# Mutating a helical minibinder against a YCII-related protein

The starting design was a 68-residue minibinder with two helices, set against a helix and the adjoining loop of its target, a YCII-related domain-containing protein from a Chloroflexota bacterium.

Target sequence: MITNQEDNMKYVLLYHGQAAENDQQRAAGMQAMASWYRQLGTALADGGAPFTGATRTVSSNGAEDGGLGPAPTGYSILEAGSLAEATEIAKGCPLLRSGRKAVLYETFKAM

Starting binder: SSKNMTPLEKTQKNLRIIERLYKMALDFVEEKKGKPGYEEDKKVYDKPKQEFEEIIKELKEEVKALAQ

Predicted starting complex, target first:
Amino acid sequence: MITNQEDNMKYVLLYHGQAAENDQQRAAGMQAMASWYRQLGTALADGGAPFTGATRTVSSNGAEDGGLGPAPTGYSILEAGSLAEATEIAKGCPLLRSGRKAVLYETFKAM
Amino acid sequence: SSKNMTPLEKTQKNLRIIERLYKMALDFVEEKKGKPGYEEDKKVYDKPKQEFEEIIKELKEEVKALAQ
């Protein structure tokens, strides 16, 4: 069955690994990402943003500074028909070329 | 999402996404204004800024075509 836009699911892509160490690395990364985003077209549901690093862990008993486990450095959101398809799309992300990794989280179809 | 989008709406959404990324790049450069090395640092970002500008131009042309 060929899926269409109505059957696509959203995949939250969380980036991990070292942030750019200087302006030259950051600018090169931004240029590569611009090209990738253009290639993705409508498969890019949200270009996302880098995280500042500021985190709080919140529970019913209050909040504490910091996160749970390894902290991601940014996110994007993809639309794809399956986790396998989203994985193939994500493999093209230029951030991965520097040895960084990204984790895909499949979400339920939104109502 | 819970809504089926037309090709025009999808392209408009993509345009907004790219415009936001472009603004982030501009804001990053602006934060460096007045600091030592600003002019050299600013030039380093010319390529990615130009790339986003080209994508925005293309998407705006596509929006215009789809709106006909």

The binder's first helix ran along the target loop, with Ile17 against target Leu44 and Met24 against target Pro50, and also reached the target helix. The second binder helix followed that helix, from Tyr45 beside target Asp23 to Glu58 beside target Arg38. All structures and binding changes here were computed by a model, and none was measured. Each mutant was built on and compared with the baseline, the best design up to that point.

## The second helix and the N-terminus

The mutant combining S2M, V44R and E51D was predicted to bind much more weakly. Binder Val44 had rested against target Asp23 and Gln24, Glu51 had only grazed target Gln31, and Ser2 had no lasting contact. A long, charged arginine may have fitted poorly in the valine's place, but the mutant could not be positioned reliably and no single mutation could be blamed.

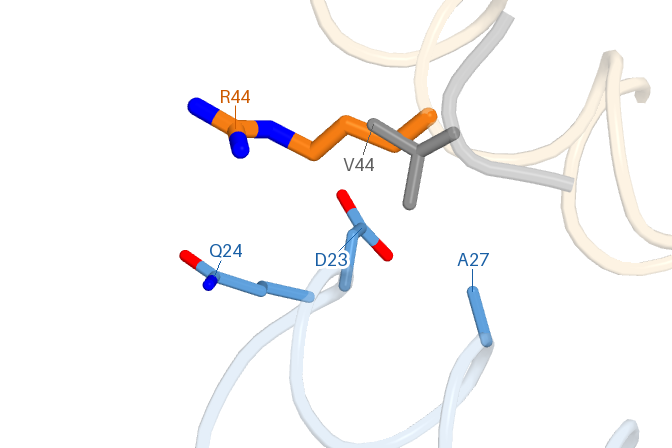
V44R beside target Asp23, Gln24 and Ala27, with the old side chain in gray, the new one in orange and target residues in blue. Here and below, any dashes link polar atoms that lie close in one sampled model; only those that persist from model to model count as bonds in the text.

With D41E and E58Q, the modelled interaction got weaker. Binder residue 41 kept its negative charge near target Asp23 and now pressed against it. At the far end, the binder's Glu58 salt bridge to target Arg38 became a hydrogen bond from neutral glutamine. Binder Tyr45 also lost its hydrogen bond to Asp23. Any of these could have contributed.

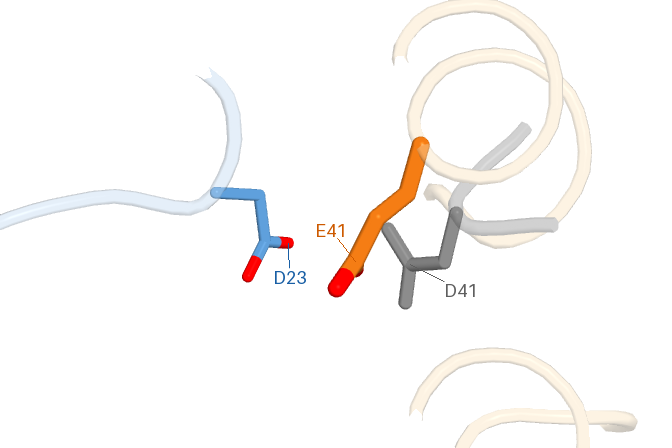
D41E next to target Asp23.

N4D, N14S and P48E together were expected to hurt badly. Binder Asn4 and Asn14 had only brushed target Glu6 and Gly41, respectively, whereas Pro48 had sat against target Ala27 and Gln31. A carboxylate is costly to bury against alanine, which made P48E a plausible suspect, though no dependable pose emerged to test that.

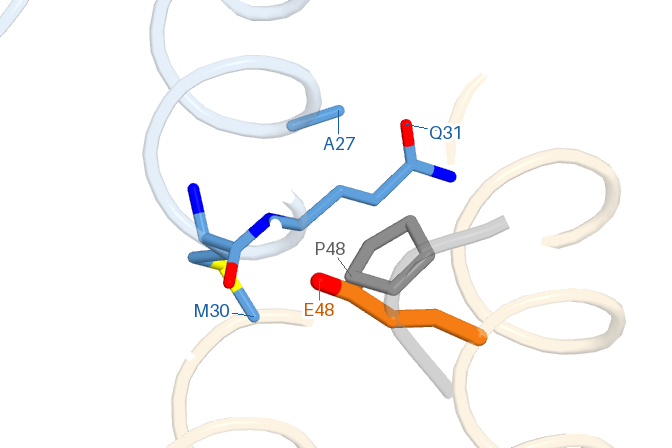
P48E with target Ala27, Met30 and Gln31.

S1A left predicted binding essentially unchanged. Neither serine nor alanine at the binder's tip engaged the target steadily. A hydrogen bond appeared between binder Lys13 and the backbone of target Ala45, without evident benefit, and the mutation was not kept.

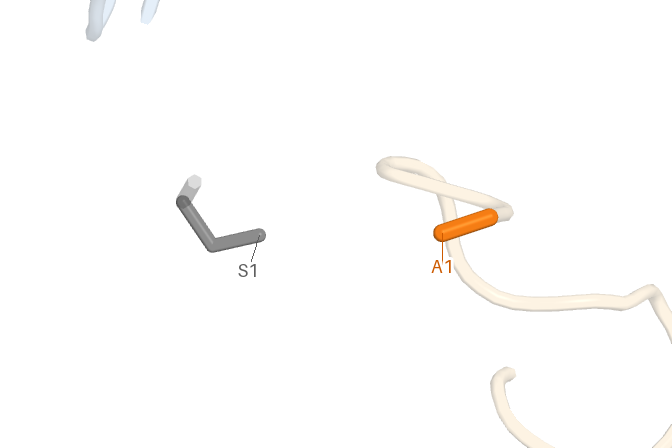
S1A, with the old binder laid onto the new pose and no target residue near enough to draw.

## The target loop and the middle of the target helix

R20D made no appreciable difference to the modelled interaction. Binder Arg20 had formed a salt bridge with target Asp46 and a hydrogen bond to the backbone of target Gly48, and aspartate kept neither. These links apparently added little, perhaps because water competes well for exposed polar groups. The baseline stayed as it was.

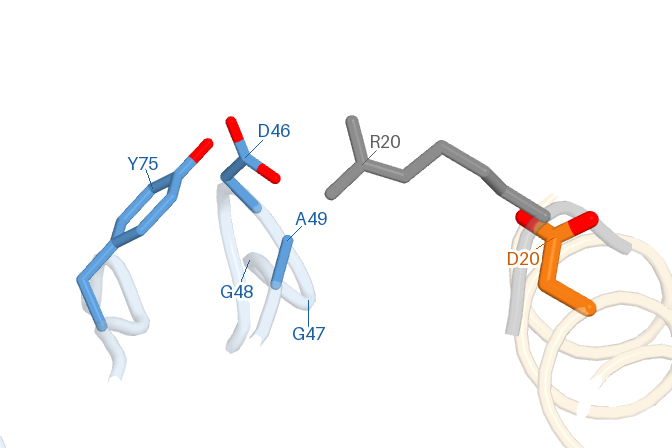
R20D beside the target loop from Asp46 to Ala49, with Tyr75.

Pairing P48I with F52M made the modelled interaction far weaker. Binder Pro48 and Phe52 had covered target Ala27, Gln31 and Ala34. Both replacements were nonpolar, so hydrophobicity alone was evidently not enough. Shape may have mattered, but the mutant's placement was too uncertain to say.

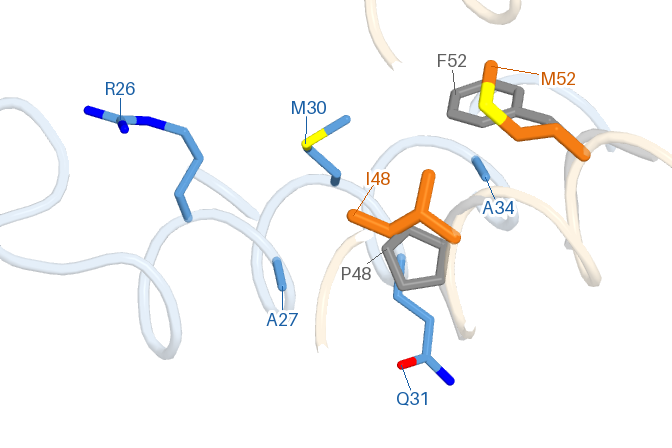
P48I and F52M laid onto the earlier design's pose, with target Ala27, Met30, Gln31 and Ala34.

The S2W, N4Y and P48Y mutant was predicted to bind more weakly. It put aromatic rings on the binder's barely engaged N-terminal loop and in place of the compact proline facing target Ala27. Crowding there was one possibility, although the model gave no trustworthy arrangement.

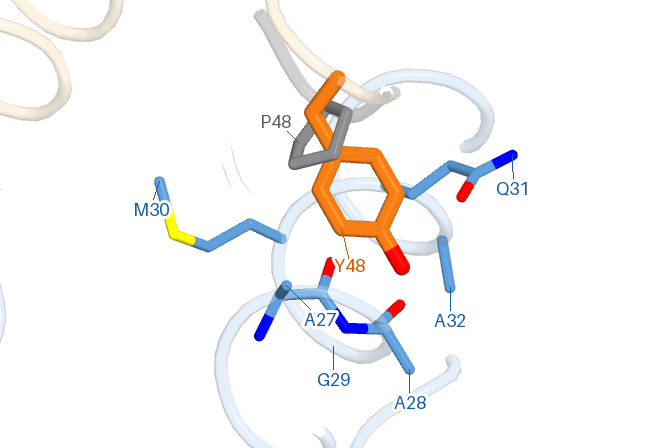
P48Y laid onto the earlier design's pose, beside target Ala27 through Ala32.

S2F, K13Y and E58W were also expected to hurt. Binder Lys13 had lain against target Ala45, and tryptophan could not reproduce the charge pairing of binder Glu58 with target Arg38. Where the new rings went remained unresolved.

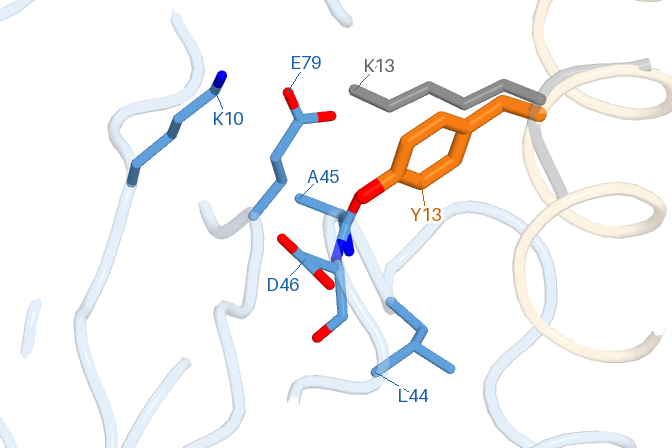
K13Y laid onto the earlier design's pose, near target Leu44, Ala45, Asp46 and Glu79.

With N14Q and R20K, the modelled interaction got much stronger. Binder Asn14 had scarcely reached target Gly41, but glutamine, one methylene longer, settled against it and hydrogen-bonded to the backbone of target Arg38. Binder Leu59 and Glu62 also engaged Arg38, through packing and a salt bridge respectively. Lys20 held no steady contact in this model. Since losing the arginine had been neutral before, Gln14 was the likelier contributor, though it was never tested alone. Both mutations entered the baseline.

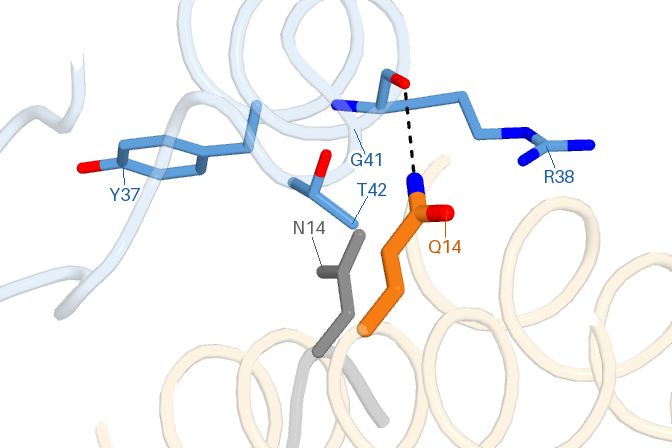
N14Q among target Tyr37, Arg38, Gly41 and Thr42.

## The face from target Asp23 to Arg38

L21M with P48K was predicted to weaken binding sharply. Binder Leu21 had touched target Tyr37 and Gly47, while Pro48 had covered target Ala27, Met30 and Gln31. Lysine brought a charge to that largely nonpolar patch and methionine changed the shape at 21, but without a credible pose their effects could not be told apart.

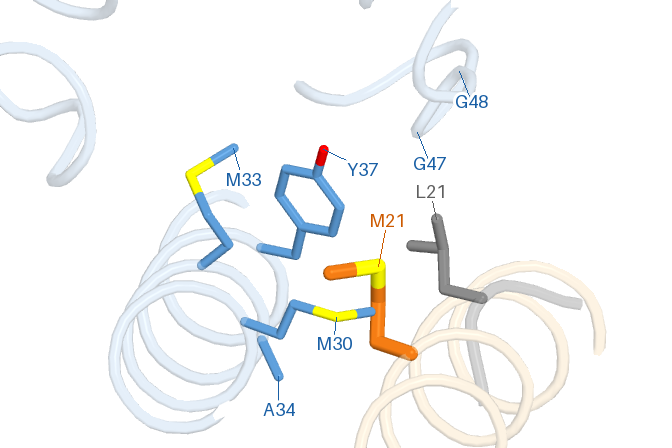
L21M with target Met30, Met33, Ala34, Tyr37 and Gly47.

Combining L21Y, Y45F and E58L also gave a far weaker modelled interaction. The mutations enlarged binder residue 21, removed the Tyr45 hydroxyl that had bonded to target Asp23, and took away the Glu58 charge that had paired with target Arg38. The model found no convincing way to seat this mutant.

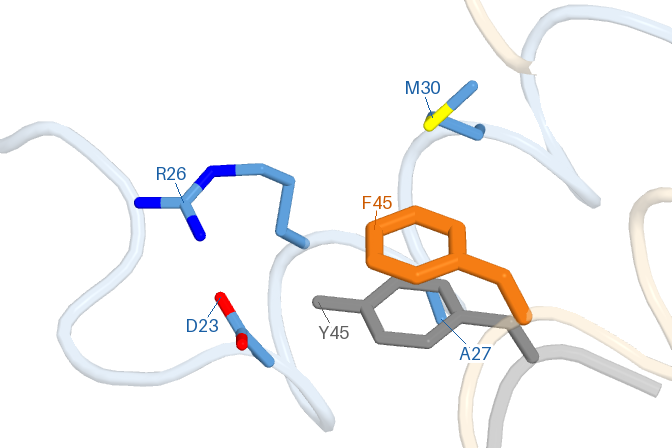
Y45F beside target Asp23, Arg26, Ala27 and Met30.

Y45R plus L59V was expected to hurt severely. The binder's Tyr45 ring had spanned target Asp23, Arg26, Ala27 and Met30, and Leu59 had leaned on target Arg38. An arginine might pair with Asp23, but it would also lie near positive Arg26, and valine has less reach than leucine. These remained guesses because the binding geometry was uncertain.

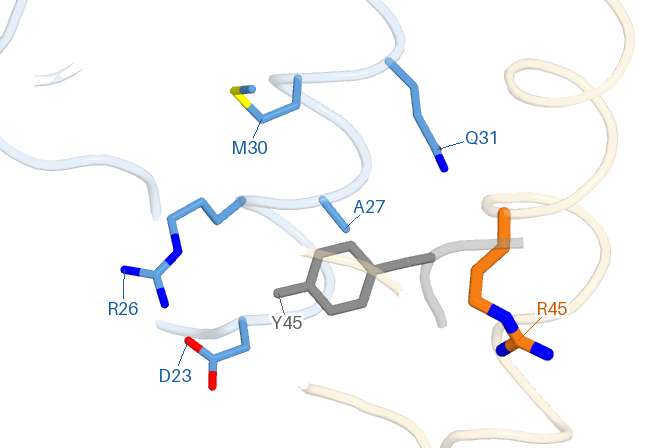
Y45R with target Asp23, Arg26, Ala27, Met30 and Gln31.

The E30D, P48T and K60E mutant was predicted to bind far more weakly. Binder positions 30 and 60 had no steady target contact before or after. Thr48 hydrogen-bonded to the backbone of target Ala27 and still touched Gln31, but lost proline's packing with Ala27 and Met30. Binder Tyr45 left Met30 as well, and Ile55 left target Ala34, while the first helix gained contacts. Poorer nonpolar coverage by the second helix was a reasonable explanation, although the other two mutations could have affected the binder's fold.

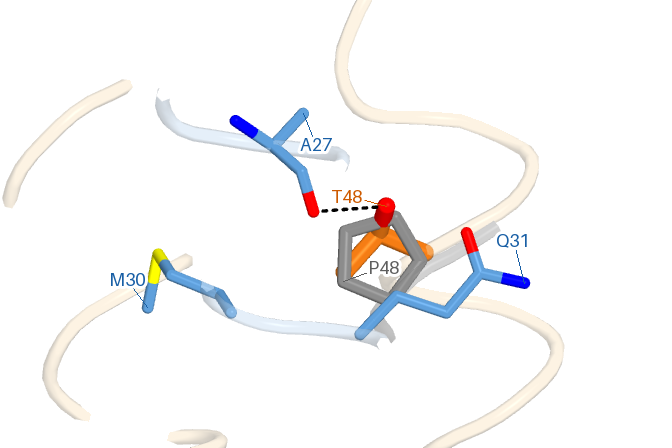
P48T facing target Ala27, Met30 and Gln31.

K13H, Y45F and P48M together strengthened the modelled interaction. Where binder Lys13 had only skimmed target Ala45, histidine lay against it and hydrogen-bonded to the backbone of target Leu44. Phe45 gave up the hydrogen bond to target Asp23 but stayed against Asp23 and Ala27. Met48 covered target Ala27 and Met30, a surface that plausibly suited its flexible, nonpolar chain. Binder Ser2 also gained a hydrogen bond to target Glu79, while the Glu58 salt bridge dropped out.

All three mutations joined the baseline, with the credit undivided. Y45F had now appeared in mutants with opposite outcomes, a reminder that a combination says little about any one member.

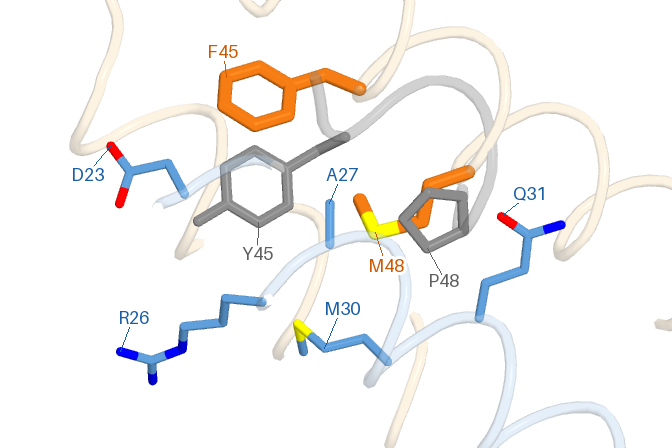
Y45F and P48M with target Asp23, Arg26, Ala27, Met30 and Gln31.

## Around target Met30 and Ala34

L21Y with D41W cut predicted binding steeply. Binder Tyr21 kept leucine's contacts with target Met33, Ala34 and Tyr37 and added Met30. Trp41 removed the like charge near target Asp23 but lost aspartate's hydrogen bond to target Gln24. Binder Glu51, Ile55 and Glu62 lost their respective contacts with target Gln31, Ala34 and Arg38, although Glu58 regained its salt bridge. The larger side chains may have nudged the second helix out of position.

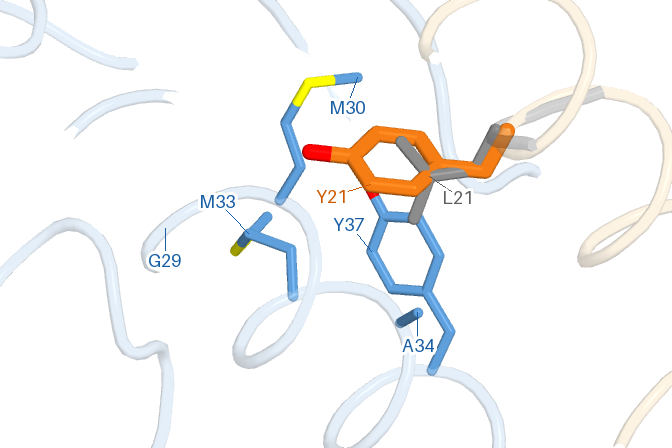
L21Y among target Gly29, Met30, Met33, Ala34 and Tyr37.

For M48V and L59Y, the modelled interaction again got much weaker. Binder Val48 still touched target Ala27 and Met30 and added Gln31, and Tyr59 added a hydrogen bond to target Arg38, so the local contacts did not explain the result. Elsewhere, binder Phe28 lost target Asp23 and Ala27, and Ile18 moved from target Tyr37 to Arg38, suggesting a shifted fit.

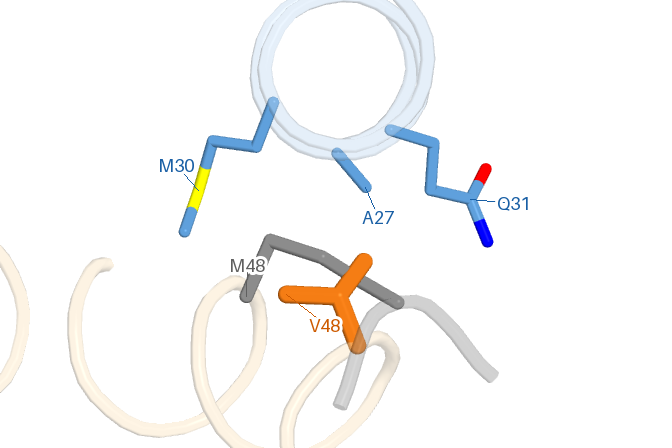
M48V beside target Ala27, Met30 and Gln31.

F52I on its own was predicted to tighten binding. Binder Phe52 had touched target Met30 and Ala34, whereas isoleucine touched only Ala34, and binder Gln14 lost its hydrogen bond to the Arg38 backbone. The contacts therefore offered no direct explanation. A smaller side chain may simply have let the helices sit together more comfortably. Ile52 was carried into the baseline.

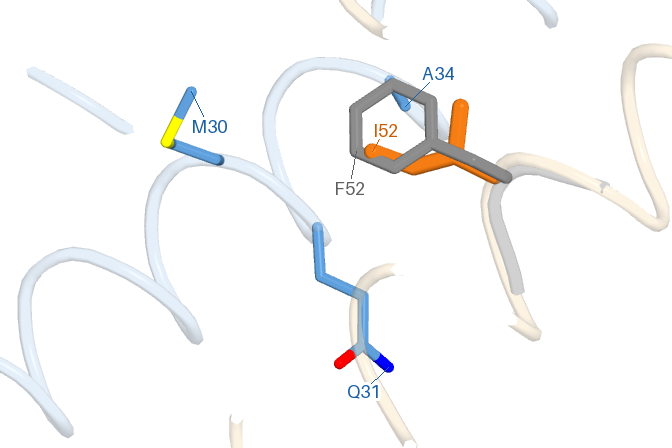
F52I with target Met30, Gln31 and Ala34.

I18A together with A25N was expected to hurt greatly. Binder Ile18 had rested on target Ala34 and Tyr37, and Ala25 on target Met30. Shrinking the first and making the second larger and polar probably spoiled the hydrophobic fit, though no reliable complex was obtained.

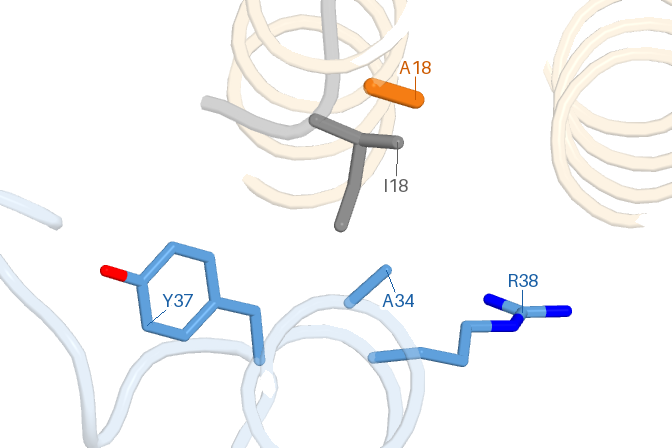
I18A laid onto the earlier design's pose, with target Ala34, Tyr37 and Arg38.

## The whole interface

The best design carried K13H, N14Q, R20K, Y45F, P48M and F52I. It had a confidently modelled interface and was predicted to bind much more tightly than the starting design.

Final binder: SSKNMTPLEKTQHQLRIIEKLYKMALDFVEEKKGKPGYEEDKKVFDKMKQEIEEIIKELKEEVKALAQ

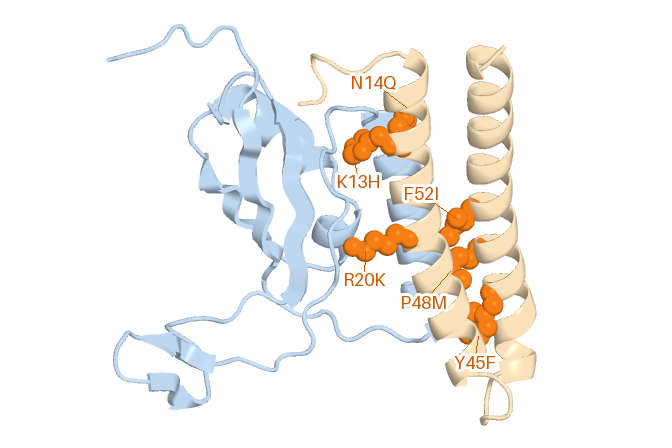
The final complex, with the target in pale blue, the binder in pale orange and the side chains that differ from the start as orange spheres.

The predictions favored close nonpolar coverage of the target helix, especially Ala27, Met30, Ala34 and Tyr37. On the binder, that meant Ile17, Ile18, Leu21, a small Ala25 and Phe28 from the first helix, and Phe45, Met48, Ile52 and Ile55 from the second. Only Ile52 earned its place as a lone mutation.

Around that core, they favored polar side chains able to reach the target's backbone, with binder His13 at target Leu44 and Ala45 and Gln14 beside target Gly41. In the final model, target Arg38 was met by binder Leu59 and the acidic Glu58 and Glu62, and target Asp23 by binder Lys32. Binder Lys20 reached the Gly48 backbone there, but the original arginine's contacts had seemed dispensable.

The predictions argued against charge at binder position 45 or 48, tyrosine at 21, threonine, valine, isoleucine or tyrosine at 48, and trimming Ile18 while making Ala25 polar. Each of these warnings came from combined mutations, so none was established for a single residue.